# Side-chain swaps in a minibinder against a Vibrio DUF4325 domain-containing protein

The binder covered a patch of β-strands and an adjoining loop on the target, a DUF4325 domain-containing protein from Vibrio. Valine, isoleucine and threonine side chains made this surface largely nonpolar, while an aspartate and a lysine offered polar contacts. All structures and binding effects described here were computed predictions, not measurements.

Target sequence: MDTLLLGGFMTDVKVLTVSEYTTEPYGRYIDDGDGNGEEYRTDYIMPILKKGHNLIIKLDGVEDEYGSSFVVEAFANLIRKENMTYDEVKQRITFISDHQDWLDEIEYYLTEAKNDIHKRILMHG

Starting binder, 72 residues: SDEPFERVKEKFRELGLEEVLERFEELRAEAKSKGKDDLRAVVLLLVASMDDFSEEAQELVNFAWREMRENQ

Backbone model:
Amino acid sequence: MDTLLLGGFMTDVKVLTVSEYTTEPYGRYIDDGDGNGEEYRTDYIMPILKKGHNLIIKLDGVEDEYGSSFVVEAFANLIRKENMTYDEVKQRITFISDHQDWLDEIEYYLTEAKNDIHKRILMHG
Amino acid sequence: SDEPFERVKEKFRELGLEEVLERFEELRAEAKSKGKDDLRAVVLLLVASMDDFSEEAQELVNFAWREMRENQ
């Protein structure tokens, strides 16, 4: 199997901490107000990834917990809306948390998005 | 093996990041007591514990991250 070799001399890892954006990560879309997953994906995550960097996202420090709408829109929709494959997301983004259940939830939604894309291909192919 | 850890520690010393080096060693000892003595686990614990990233600290994290990738 051929592997596409990516240039690495400009590849850094950058660190984002969600609680520096919001301590209440509940909203889905920009129209929902501050602390939404759409803004986090488009304005915080994607600019770093488009420069070719890898990313570590620190999840701890929020006031309570993550809303499902935020997680889906910020993270899972990298696959649905930003043309990233599940493998690219797993390769380029590492999530850090003391809360294993939050990490498991993110993995669940990433897998769901992978499956959604595969279903769309099969239905139209 | 200790070889990737020693290369990272030498980088800490080169950059003059003594407090970060002490923290790295504490986290490694903690990870080791839990049976998780691998570089990735310790580097992620270190990143989790850091509040700020100076240019030197960012260079260190990049170096350690590359060591993790090269040693799989």

The binder met the target with Leu44, Val47 and Ala48 from helix 3, Met50 and Phe53 from the following loop, and Gln58, Asn62 and Trp65 from helix 4. Every swap was made in the binder, and each variant was built from and compared with the reference, the best design up to that point.

## Helix 4 and the target loop

The first variant combined arginine 23 to lysine, asparagine 62 to serine and arginine 69 to lysine. Arg23, in helix 2, had no lasting target contact, and Arg69 grazed target Gln91. Asn62 lay against target Asp12 and hydrogen-bonded to both that residue and the backbone of target Val13. With these swaps, predicted affinity fell sharply. No reliable bound arrangement emerged, possibly because serine was too short to replace the asparagine amide, although the swaps were not separated here.

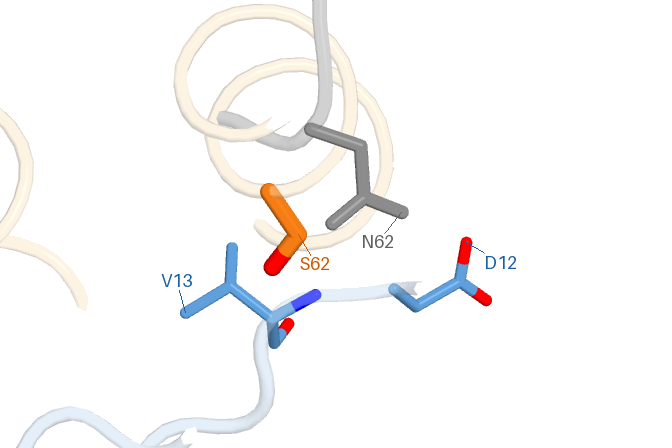
Asparagine 62 to serine, overlaid on the reference pose, with the old side chain in gray, the new one in orange, and target Asp12 and Val13 in blue. Each close-up shows one of several predicted models, with close polar atoms joined by dashes; the description keeps to bonds found in a majority of the models.

## Helix 3 and the binder loop

Valine 47 to leucine altered a residue that nestled against target Val15, Ile56 and Ile96 while its backbone hydrogen-bonded to target Lys58. The variant's predicted binding underperformed the reference. Its placement on the target was uncertain, suggesting that the longer leucine fitted this site poorly despite being nonpolar.

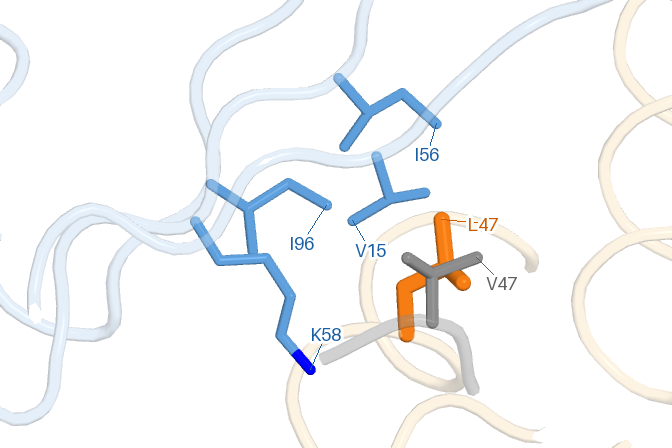
Valine 47 to leucine, with target Val15, Ile56, Lys58 and Ile96.

Phenylalanine 53 to leucine replaced a loop aromatic that rested on target Val15. Modelled in complex, the variant seemed no different as a binder and was not retained. Leu53 still covered Val15, so the ring appeared dispensable. Elsewhere, binder Ala48 lost its backbone hydrogen bond to target Lys58, and binder Asp52 approached the similarly charged target Glu20.

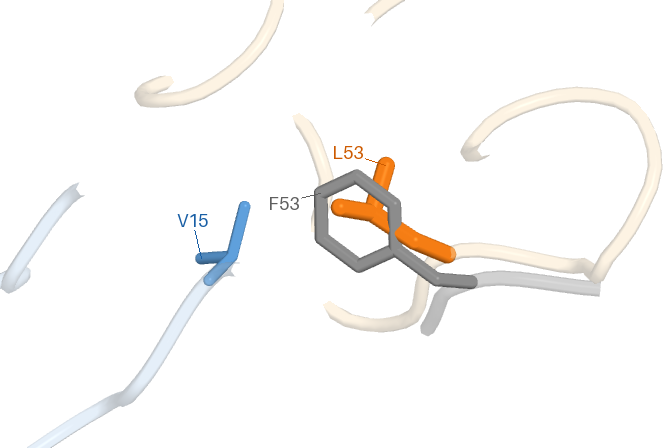
Phenylalanine 53 to leucine, with target Val15.

Leucine 44 to glutamine was then paired with phenylalanine 53 to leucine. Leu44 had lain across target Thr94 and Ile96, and Phe53 against target Val15. The pair was predicted to be strongly destabilizing for binding, and no dependable complex was obtained. Since Leu53 alone had been tolerated, the likelier cause was the polar glutamine at a hydrophobic contact.

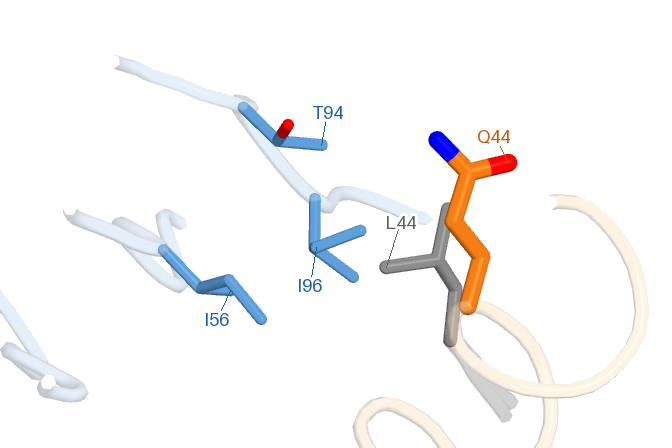
Leucine 44 to glutamine, with target Ile56, Thr94 and Ile96.

## The contact faces of helices 3 and 4

Valine 61 to leucine and asparagine 62 to histidine changed neighbours in helix 4. Val61 only brushed target Val13, whereas Asn62 bonded to its backbone and to target Asp12. With both swapped in, the design ended up a much weaker binder in the prediction and had no settled pose. The histidine ring may have failed to reproduce the amide's hydrogen-bond geometry, though leucine could also have contributed.

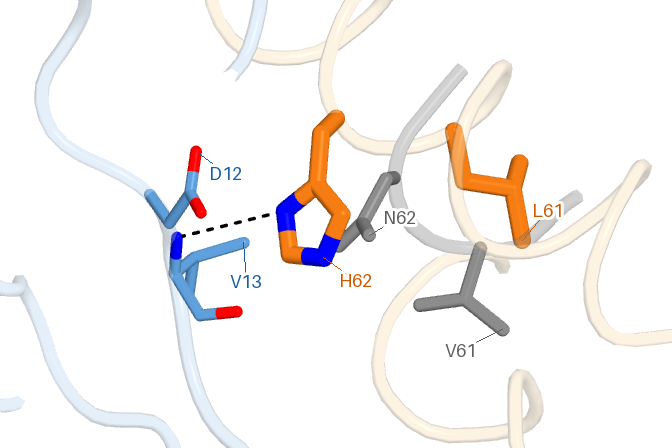
Asparagine 62 to histidine and valine 61 to leucine, with target Asp12 and Val13.

Another variant carried arginine 40 to asparagine, leucine 44 to tyrosine and phenylalanine 53 to tyrosine. On the target, Arg40 of helix 3 had skimmed Thr94, Leu44 had covered Thr94 and Ile96, and Phe53 had met Val15. Computed affinity showed a steep decline from the reference. The binder could not be placed with confidence; a bulky phenol at position 44 was one plausible cause.

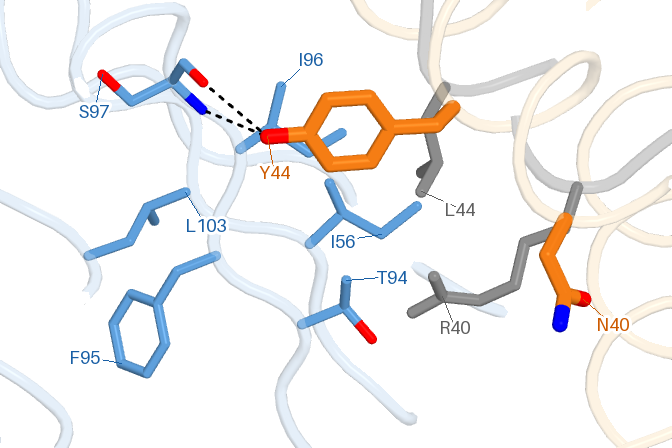
Leucine 44 to tyrosine and arginine 40 to asparagine, with target residues including Ile56, Thr94 and Ile96.

Alanine 48 to glycine removed the methyl group from a helix 3 residue whose backbone hydrogen-bonded to target Lys58. Through this swap alone, predicted affinity dropped greatly, and the complex became ill-defined. Glycine can make the same backbone bond, so its flexibility may instead have loosened the end of the helix.

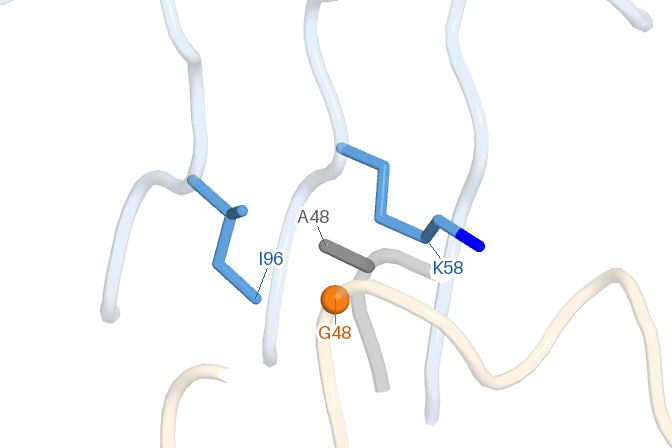
Alanine 48 to glycine, overlaid on the reference pose, with target Lys58 and Ile96.

Asparagine 62 to serine was next made alone, at the contact with target Asp12 and Val13. Its modelled binding fell far short of the reference, with no trustworthy pose. This swap was therefore enough to cause a loss like that of the first variant, probably because a short hydroxyl side chain could not span both partners.

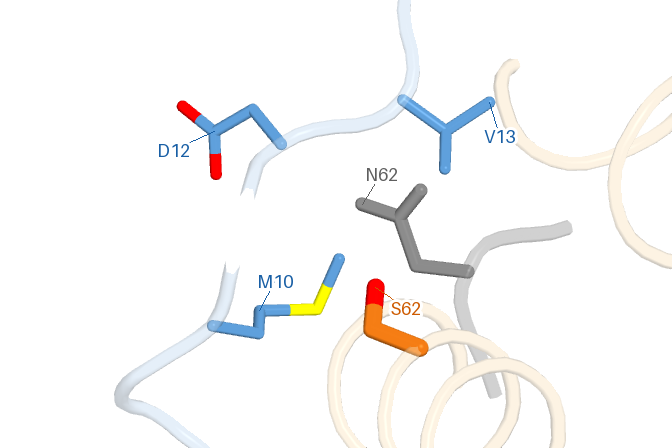
Asparagine 62 to serine, with target Met10, Asp12 and Val13.

Arginine 40 to lysine, leucine 44 to histidine and phenylalanine 53 to leucine revisited the residues facing target Thr94, Ile96 and Val15. Modelled with the target, this variant appeared a far weaker binder. Its contacts could not be assigned reliably. Histidine, like glutamine and tyrosine, brought a polar group to position 44, although none of these was tested alone.

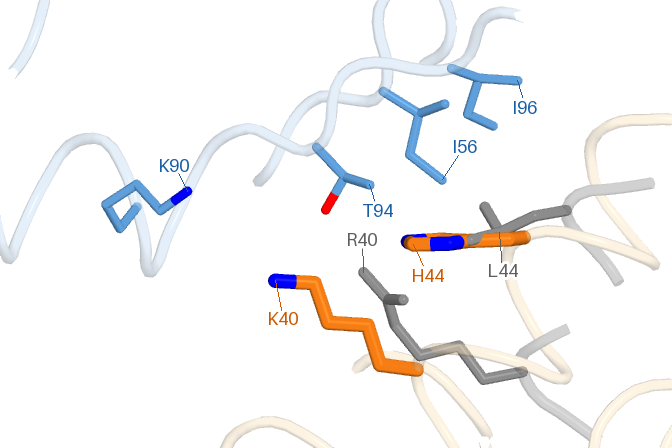
Leucine 44 to histidine and arginine 40 to lysine, with target Ile56, Lys90, Thr94 and Ile96.

## The strand patch and its periphery

Methionine 68 to valine changed a helix 4 residue with no persistent target contact. The swap was predicted to be strongly stabilizing for binding, and the variant became the reference. Val68 made no steady contact either, so the contacts did not explain the gain; an effect on the binder's own packing was possible.

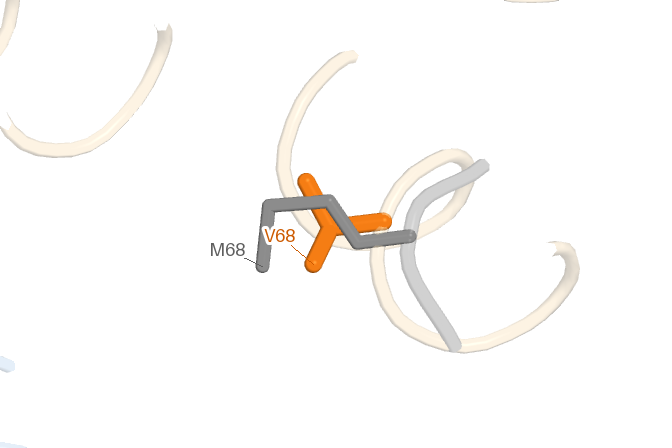
Methionine 68 to valine, with no target residue near enough to be drawn.

Leucine 44 to phenylalanine, valine 47 to isoleucine and methionine 50 to glutamate were made together. Leu44 and Val47 had covered target Val15, Ile56, Thr94 and Ile96 between them, and the Met50 backbone had bonded to target Lys58. The design came out a much weaker predicted binder, without a credible docking arrangement. The two enlarged side chains may have crowded the strands, but an effect of the new charge could not be excluded.

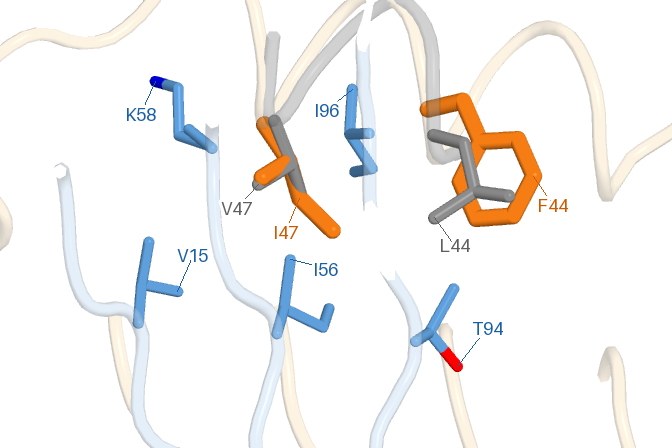
Valine 47 to isoleucine and leucine 44 to phenylalanine, with target Val15, Ile56, Lys58, Thr94 and Ile96.

Phenylalanine 12 to alanine accompanied arginine 69 to leucine. Binder Phe12, in helix 1, had no regular target partner, while in this reference Arg69 hydrogen-bonded to the backbone of target Gln91. Computed affinity improved over the reference, and both swaps were carried forward. Ala12 stayed out of steady contact, and Leu69 gave up the hydrogen bond for a glancing touch on target Asn54. These contacts did not account for the gain, and neither swap could be credited alone.

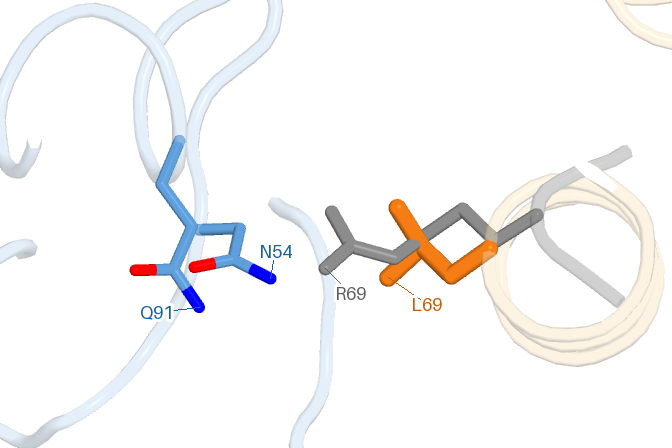
Arginine 69 to leucine, with target Asn54 and Gln91.

## Around target Val15 and Lys58

Phenylalanine 53 to tryptophan, at the contact with target Val15, was combined with glutamate 70 to leucine, at a helix 4 position lacking a stable target partner. Predicted affinity held steady, and neither swap was kept. Trp53 rested on Val15 and Leu70 found no partner, suggesting that the loop had room for a larger ring but gained little from it.

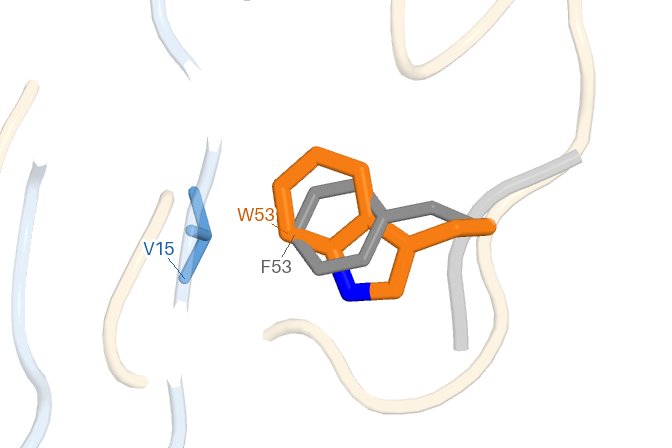
Phenylalanine 53 to tryptophan, with target Val15.

Methionine 50 to leucine altered the loop residue whose backbone bonded to target Lys58. The variant's modelled binding paralleled that of the reference, which stayed in place. Leu50 kept the bond, as might be expected of an interaction made through the main chain.

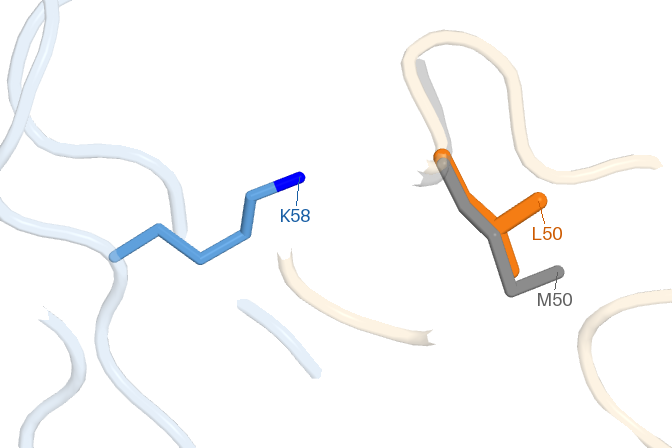
Methionine 50 to leucine, with target Lys58.

Valine 47 to alanine shortened the side chain seated among target Val15, Ile56 and Ile96. In the model, the variant seemed a far weaker binder and lacked a well-defined position. Alanine probably left the site underfilled, which, together with the leucine result, pointed to a narrow preference for size and shape.

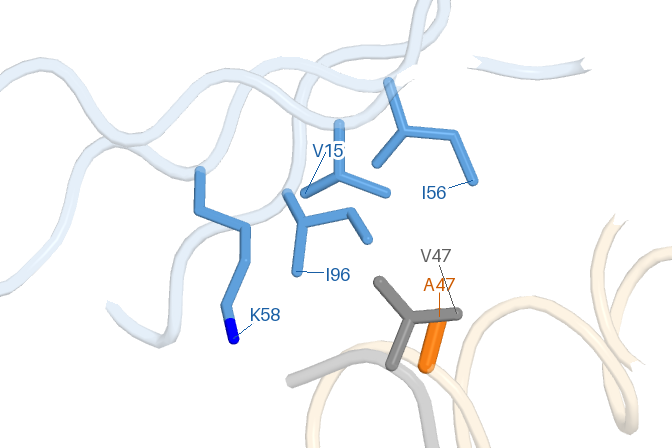
Valine 47 to alanine, with target Val15, Ile56, Lys58 and Ile96.

Phenylalanine 53 to isoleucine, glutamine 58 to methionine and valine 61 to isoleucine came together. Phe53 had leaned on target Val15, binder Gln58 had hydrogen-bonded to the backbone of target Val13, and Val61 had grazed that same valine. The set was predicted to be stabilizing for binding and gave the new reference. Ile53 and Met58 both lay against target Val15, while Ile61 still only brushed Val13. Fuller burial of Val15 may have outweighed the lost hydrogen bond, but no swap was isolated.

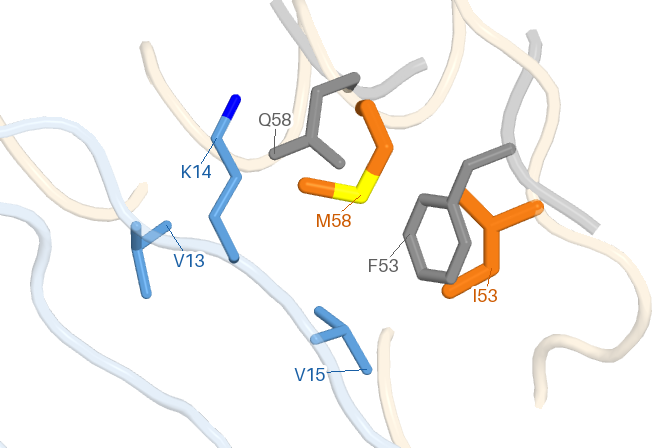
Glutamine 58 to methionine and phenylalanine 53 to isoleucine, with target Val13, Lys14 and Val15.

Leucine 44 to isoleucine, valine 47 to glutamate and isoleucine 61 to threonine altered both helix 3 residues that met target Ile96 and its neighbours, along with the light contact on target Val13. With these swapped in, the binder was expected to be much weaker, and no convincing complex formed in the model. Burying a carboxylate among nonpolar side chains was a likely cost, although the other swaps may have added to it.

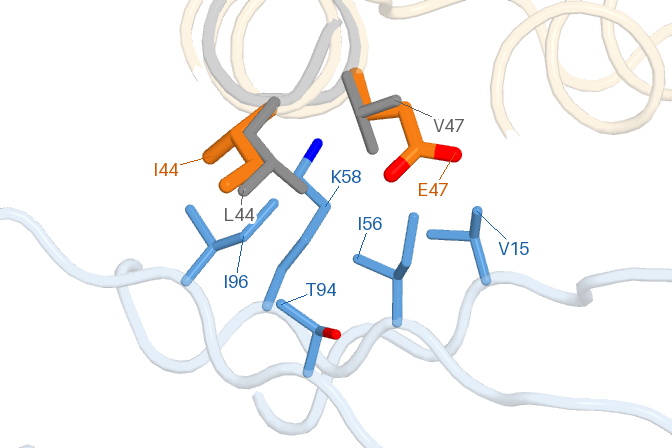
Valine 47 to glutamate and leucine 44 to isoleucine, overlaid on the reference pose, with target Val15, Ile56, Lys58, Thr94 and Ile96.

## The interface as a whole

The best design differed from the start by Ala12, Ile53, Met58, Ile61, Val68 and Leu69. It was predicted to bind far better, with a confidently modelled interface.

Final sequence: SDEPFERVKEKARELGLEEVLERFEELRAEAKSKGKDDLRAVVLLLVASMDDISEEAMELINFAWREVLENQ

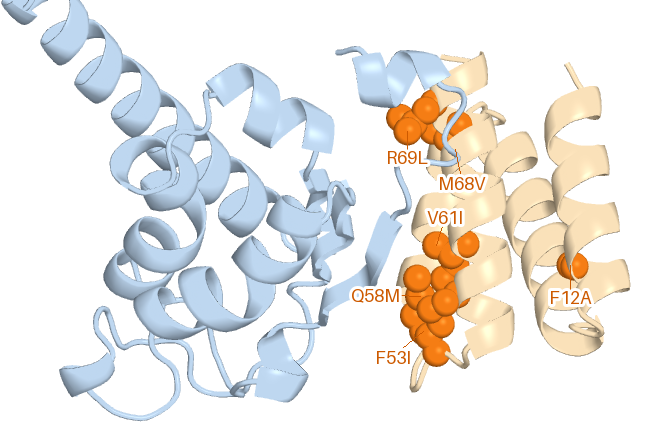
The final complex, with the target in pale blue, the binder in pale orange, and side chains that differ from the start as orange spheres.

In this complex, binder Asn62 still lay against target Asp12 and bonded to the target Val13 backbone. Its hydrogen bond to Asp12 was no longer seen, and binder Arg66 formed a salt bridge with that aspartate. Binder Trp65 covered target Val13, Ile56 and Thr94, and binder Asp52 sat near the like-charged target Glu20. Positions 52, 65 and 66 were never varied, so their importance remained untested.

For this target, the predictions favored closely fitted aliphatic side chains on helix 3: valine at 47 against target Val15, Ile56 and Ile96 and, judging only from combined swaps, leucine at 44 against target Thr94 and Ile96. They also favored asparagine at 62, and alanine over glycine at 48, near the backbone bonds from positions 47 and 50 to target Lys58. Position 53 accepted several hydrophobic shapes, and position 50 accepted leucine. Predicted gains came with added nonpolar cover around target Val15 and with swaps outside the main contacts, most clearly valine at 68. The predictions argued against resizing Val47 or shortening Asn62 and, less directly, against a charge at 47 or a polar or aromatic side chain at 44.